Substitutions in a minibinder against a Flavobacteriales peptidyl-prolyl cis-trans isomerase

Target isomerase: MKYLKFLLIILPAALFFSCDSYSDEELNAFDAKIEKYLKRKNIECKKSASGLYYKILEEGEGDFIQFTDKVMVTYKGSFLSGETFDEQTEPIELKVSEQINAWKEIMLQLKKGSKAYMIAPPQLGYGGYEIEKVPPNSILVFELEVVDVM

Starting binder, 63 residues: MTQEEFLERAYELIERFGDEEAQQQLRELVEQAAGMPERTREHRFRNLEELLEIYERQKKAAQ

A model of the two together, with the target as the first chain:
């Protein structure tokens, strides 16, 4: 429970949210970096209307995860450089509604046993805040597996 | 979009989620976002639209 618990007593709502007020030019620059990275890695992703890049690697079984569900997950978070900023190799419990917006979006498309790959531009991640090991305006690469849904 | 416009439109979208607990949690999130800069409200609104689209798509697929 290392990564997501550090969101955030020290970030008052107004301050936290003001740090992801990106212009169209900034949003386009994030997209260009992600698309260049995906081309270099030969990875093909879908892109949501909110700007999430994602690929569902294993569909899983059962019902789709709901916004109010809790899940047991493993995951690895890294930057476009390849540097890992967080990793959970043993399942941890997360409440979907409390996660960053990228995780909210991907989870509603997943089931128990799903595996997914995604790249979150900063407006779907931590925005302009610096949190432990994550610099401001970071593009985040996630690989995740849903171990259980509760 | 202005704060008032954001809240009005966001509440309309939230009502389309069929789960009252989800609606309440989403209202809390949008009310928290309402005091933010206009560009941030636009990003949050776009995210909310995407969450609703996913919800509705998955609800239809489950029938």
């Amino acid at each position: 429970m290392k990564y997501l618990k550090f969101l955030l007593i020290i970030l008052p709502a107004a301050l936290f949210f003001s740090c992801d007020s990106y212009s169209d030019e900034e949003l386009n620059a994030f997209d260009a970096k992600i698309e260049k990275y995906l081309k270099r890695k030969n990875i093909e992703c879908k892109k949501s209307a909110s700007g999430l890049y994602y690929k569902i690697l294993e569909e899983g079984e059962g019902d789709f995860i709901q916004f109010t569900d809790k899940v047991m997950v493993t995951y690895k978070g890294s930057f476009l450089s390849g540097e890992t900023f967080d990793e959970q190799t043993e399942p941890i419990e997360l409440k979907v509604s409390e996660q960053i917006n990228a995780w909210k979006e991907i989870m509603l498309q997943l089931k128990k046993g799903s595996k997914a790959y995604m790249i979150a531009p900063p407006q779907l991640g931590y925005g302009g805040y610096e949190i432990e090991k994550v610099p401001p305006n970071s593009i985040l690469v996630f690989e995740l597996e849903v171990v259980d849904v509760m | 979009m202005t704060q008032e416009e954001f809240l009005e439109r966001a509440y309309e979208l939230i009502e389309r989620f069929g789960d009252e607990e989800a609606q309440q949690q989403l209202r809390e999130l949008v009310e928290q976002a309402a005091g933010m800069p206009e560009r941030t409200r636009e990003h949050r609104f776009r995210n909310l639209e995407e969450l609703l689209e996913i919800y509705e798509r998955q609800k239809k697929a489950a029938q």

The binder's third helix runs from a polar target stretch, D20 to D24, past the target's A49–S50 loop and along its helix from N101 to Q109. The binder's second helix lies against target F67 and T68. All structures and binding outcomes here are computed, not measured. Substitutions are always in the binder, and target residues are labelled as such.

The first candidate is L29→M + R44→I + Q58→K. L29 grazes the target, R44 forms a salt bridge with target D20, and Q58 rests on target F64. This variant is predicted to bind far less avidly than the start. It has no reliable bound arrangement, so contacts cannot explain the drop, though isoleucine cannot keep the salt bridge.

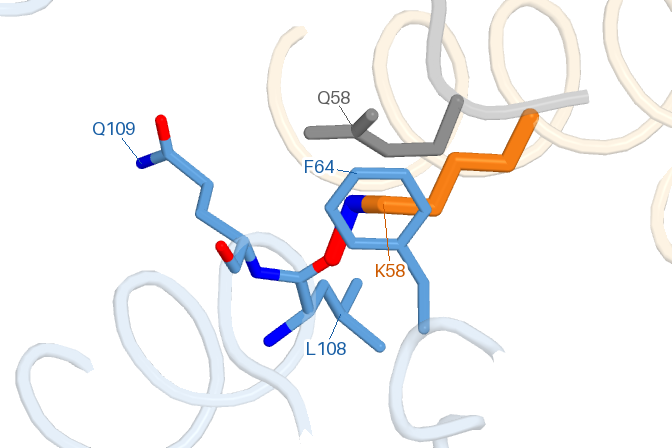
Q58→K beside target F64, L108 and Q109, with the old side chain gray, the new one orange and target residues blue. Here and below, any dashes link polar atoms that lie close in one sampled model; the discussion ignores those that don't recur across predictions.

Next is Q32→E + N47→F + E50→A. Q32 touches target F17, N47 hydrogen-bonds to target E105, and E50 sits close to that same glutamate. The prediction is a far better binder, and this becomes the working design. F47 lies against target S50, N101 and K104, A50 fits against target A49 and S50, and E32 makes no lasting contact. Added aromatic packing and relief of charge repulsion may both contribute.

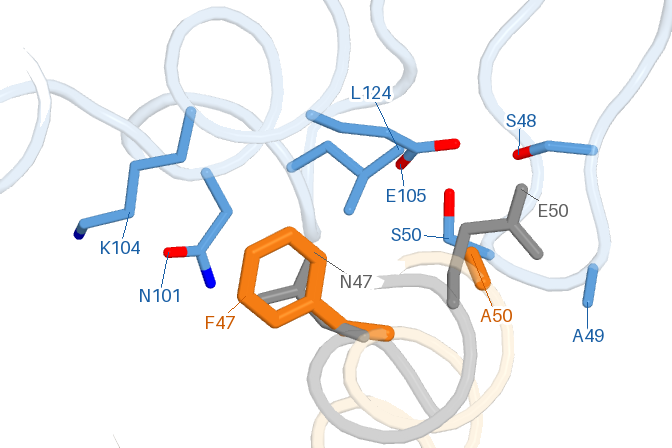
N47→F and E50→A among target A49, S50, N101, K104 and E105.

L29→G + R44→Q + R46→Y changes two marginal contacts, L29 and R46, and the arginine paired with target D20. Predicted binding worsens sharply. Q44 hydrogen-bonds to target N101 instead, Y46 stays marginal, and binder T40 also lets go of target D20. Losing that aspartate is a plausible cost, and glycine may loosen the second helix.

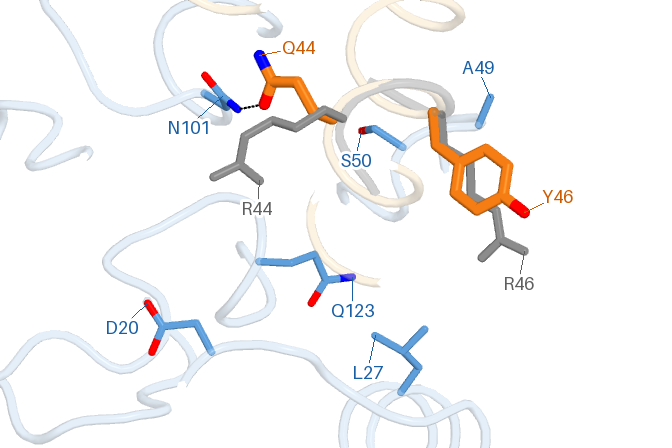
R44→Q and R46→Y with target D20, A49, S50 and N101.

F47→P + E53→D + I54→L alters the ring on target N101 and K104, a glancing contact with target A49, and the packing on target L108 and Q109. The expected result is much weaker binding, and no dependable pose emerges. Proline removes the aromatic surface and probably distorts the third helix.

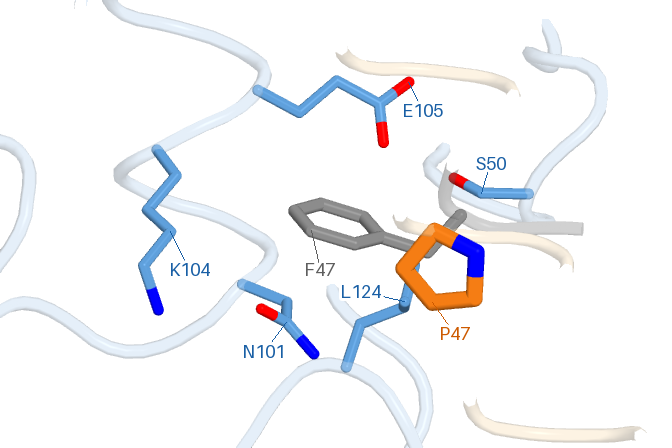
F47→P near target S50, N101, K104 and L124.

In Q25→H + P37→D + R39→H, the outgoing Q25 touches target F67, P37 skims target S21, and R39 pairs with target D24. The variant is predicted to bind about as well as the working design and is not carried forward. H25 meets target F67 and S97, D37 hydrogen-bonds to target S21, and H39 lies along target S21 to S23. Either the salt bridge is dispensable or the new contacts offset its loss.

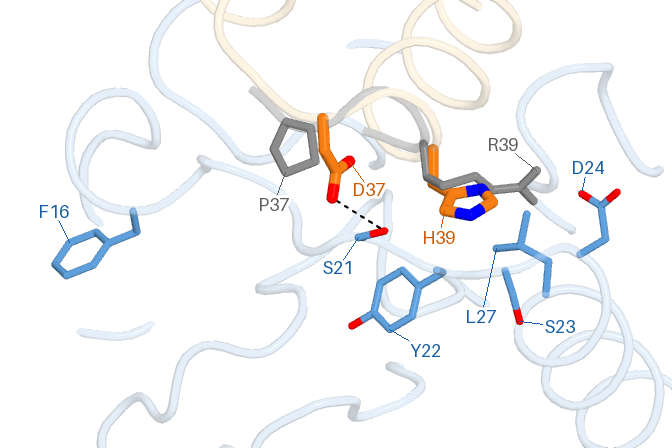
R39→H and P37→D along target S21, Y22, S23 and D24.

L13→I + Q25→L + L51→M covers a first-helix residue with no lasting target contact, the glutamine on target F67, and the leucine on target E105. It is modelled as a better binder and becomes the working design. I13 stays off the interface, L25 keeps target F67, and M51 spans target F67, E105 and L108. Binder F47 gains target L124 while leaving target S50. Fuller nonpolar cover around target F67 is a likely reason, though no substitution is isolated.

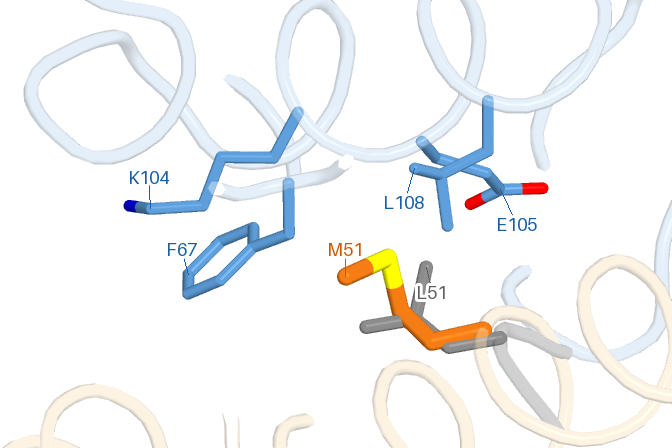
L51→M amid target F67, K104, E105 and L108.

Next comes H43→F + F47→Y + R57→W. H43 hydrogen-bonds to the backbone of target D20 and Y22, F47 sits on target N101, K104 and L124, and R57 hydrogen-bonds to target Q109. Computed binding worsens greatly. F43 only leans on target D20, Y47 bonds to the backbone of target N101, and W57 covers target F64 and Q109. These contacts apparently cannot replace the lost hydrogen bonds.

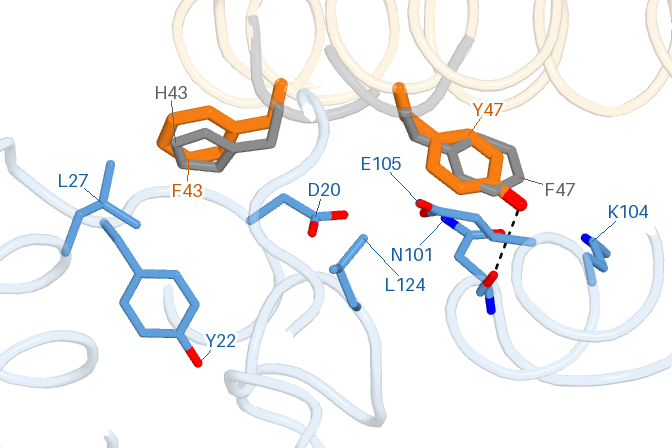
H43→F and F47→Y with target D20, Y22, N101 and L124.

E32→R + R57→E + Q58→Y replaces a free glutamate and the residues meeting target Q109 and F64. The expectation is weaker binding. Y58 touches both target residues, but R32 and E57 hold nothing steadily. The missing hydrogen bond from position 57 may account for the decline.

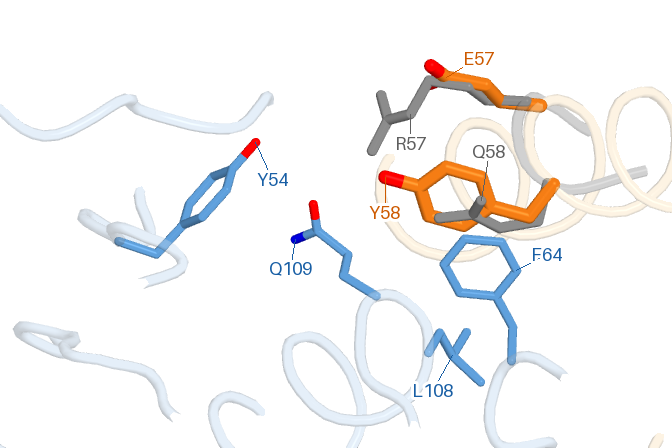
Q58→Y and R57→E near target F64, L108 and Q109.

A22→T + R39→Q + H43→Q changes a light contact with target F67 and T68, plus both residues bonded to the backbone of target Y22. The variant is predicted to bind less avidly than the working design. T22 settles on target F67, and Q39 bonds to target S21 but lacks the salt bridge. Q43 keeps the backbone bond to target Y22 without the one to target D20, suggesting that glutamine only partly substitutes for histidine.

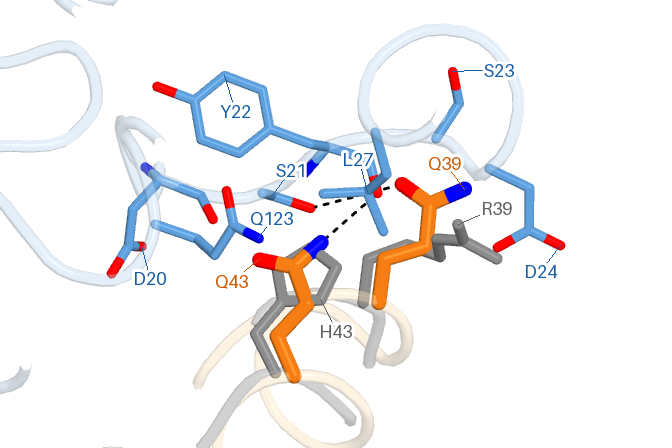
H43→Q and R39→Q along target D20 to D24 and L27.

In E21→M + M51→Q + Q58→E, the old residues rest on target T68, the target patch around F67 and L108, and target F64, respectively. The model indicates a far worse binder, with no trustworthy placement. A polar amide probably suits that patch poorly, but there are no contacts to confirm it.

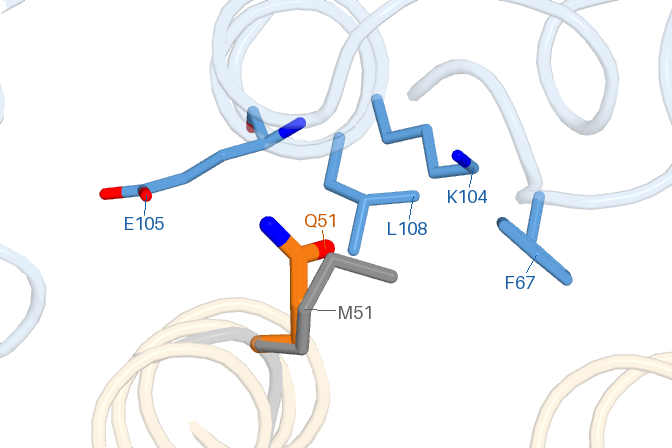
M51→Q, overlaid on the working design's pose, with target F67, E105 and L108.

E21→N + R39→H + A50→M alters contacts with target T68, D24 and S50. Predicted binding falls steeply, and the bound geometry is uncertain. H39 was tolerated in different company, so suspicion leans toward bulk at position 50 or the change at 21.

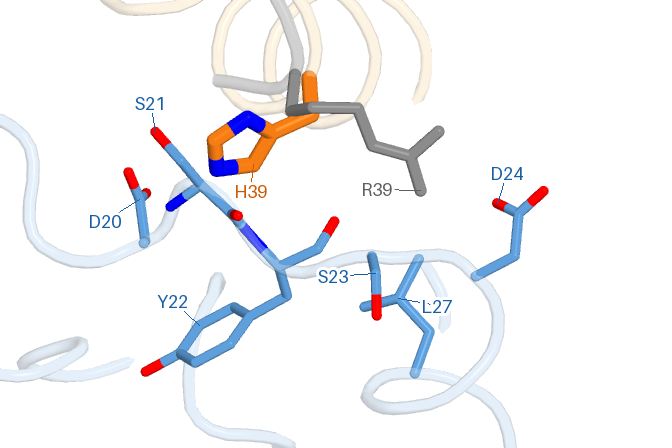
R39→H, overlaid on the working design's pose, beside target S21 to D24.

With D19→N + R46→E + A50→L, the outgoing D19 brushes target T68, R46 brushes target A49 and S50, and A50 sits on target S50. Binding is expected to weaken greatly. N19 remains peripheral, E46 disengages, and L50 reaches target S50 and E105, while binder P37 and R39 lose some packing. The larger leucine may shift the helix, and added negative charge may suit this acidic site poorly.

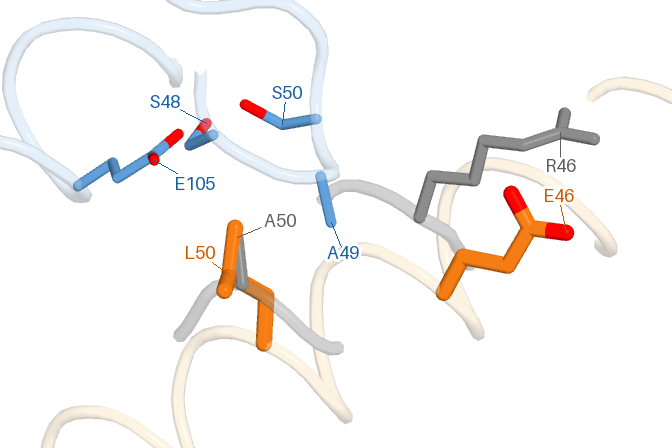
A50→L and R46→E near target S48, A49, S50 and E105.

H43→R + R46→Q + R57→K replaces the histidine on the target backbone, a marginal arginine, and the partner of target Q109. The variant is predicted to bind far less avidly. R43 pairs with target D24 while binder R39 loses that pairing, Q46 stays marginal, and K57 has no stable partner. The salt bridge seems merely to move, at the price of the hydrogen bonds from positions 43 and 57.

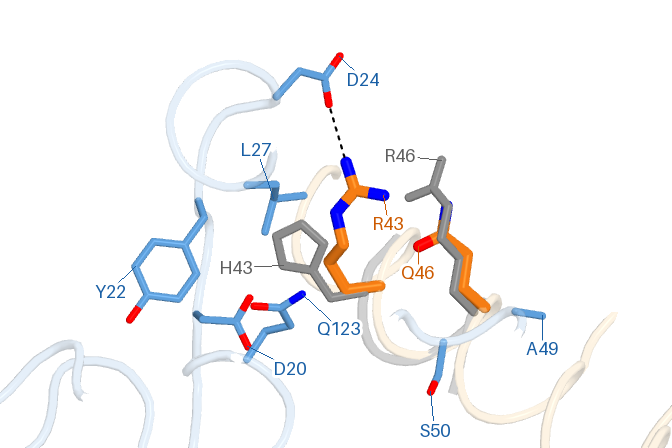
H43→R and R46→Q with target D20, Y22, D24, A49 and S50.

In L25→Y + T40→N + H43→K, the old L25 touches target F67, T40 hydrogen-bonds to target S18 and D20, and H43 holds the neighboring target backbone. The prediction is a much poorer binder with no settled pose. Disruption of that polar network is a reasonable but unconfirmed explanation.

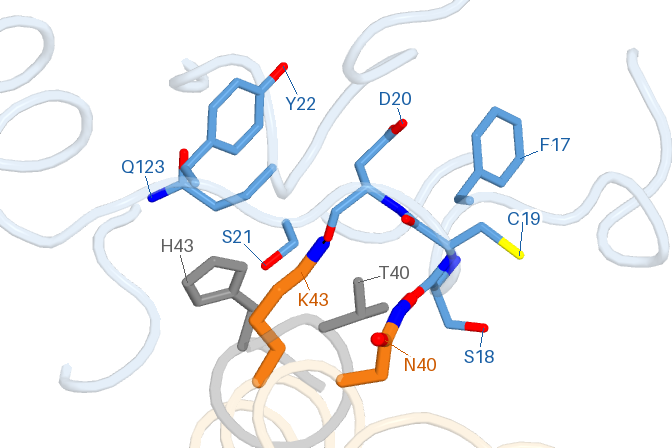
H43→K and T40→N near target S18, D20 and Y22.

E21→M + I54→V + Q58→L changes the residues on target T68, on target E105, L108 and Q109, and on target F64. Modelled binding worsens sharply. Most contacts survive, although V54 and binder M51 both leave target E105. Valine may underfill the space, but the contacts hardly explain so large a drop.

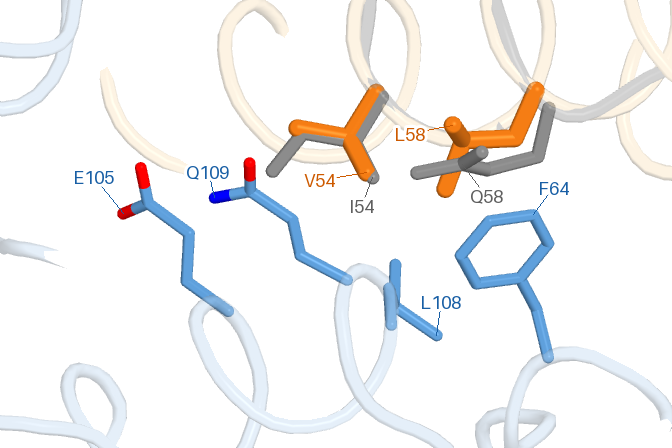
Q58→L and I54→V with target F64, E105, L108 and Q109.

R39→Q + R44→A + Q58→R replaces the arginines paired with target D24 and D20 and the glutamine on target F64. The expected effect is far weaker binding. R58 adds backbone hydrogen bonds to target I65 and L108, but both salt bridges vanish, as does the bond from binder T40 to target D20. The losses on the acidic stretch probably outweigh the gain.

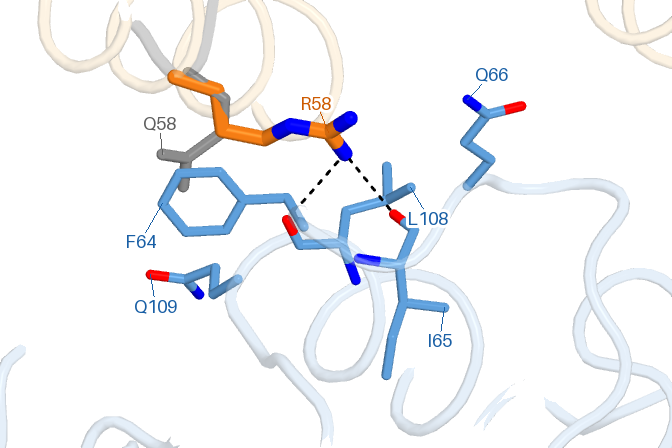
Q58→R beside target F64, I65 and L108.

The best design overall carries Q32→E + N47→F + E50→A and L13→I + Q25→L + L51→M. It is predicted to bind far better than the start, with a confidently modelled interface.

Final binder: MTQEEFLERAYEIIERFGDEEAQQLLRELVEEAAGMPERTREHRFRFLEAMLEIYERQKKAAQ

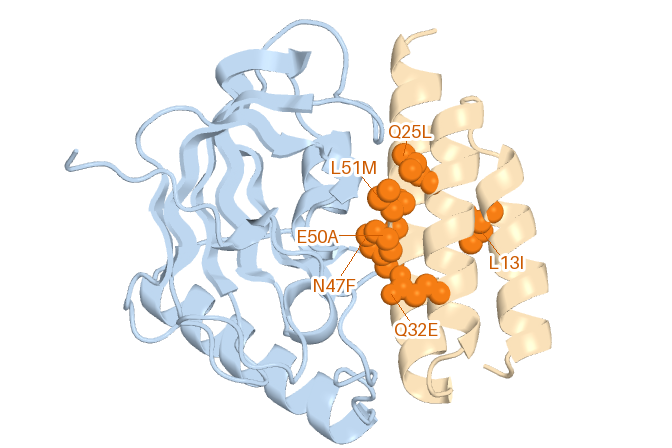
The final complex, with the target pale blue, the binder pale orange and side chains that differ from the start as orange spheres.

The predictions favor a third helix with polar ends and a nonpolar middle, although every preference is inferred from grouped substitutions. At one end, binder T40, H43 and R44 hold target D20 and its neighbors through hydrogen bonds and a salt bridge. Binder R39 adds target D24, but proves replaceable in one setting. In the middle, the favored binder residues are aromatic F47 against target N101, K104 and L124, small uncharged A50 against target S50, and hydrophobic M51 and I54 toward target L108. Binder L25 and L26 cover target F67 from the second helix. At the far end, binder R57 and Q58 meet target Q109 and F64.

The predictions argue against replacing binder H43 or R44, and against acid or bulk at 50, proline or tyrosine at 47, and a polar side chain at 51. Extra contacts near the binder's C-terminus do not rescue any candidate that loosens its hold on target D20.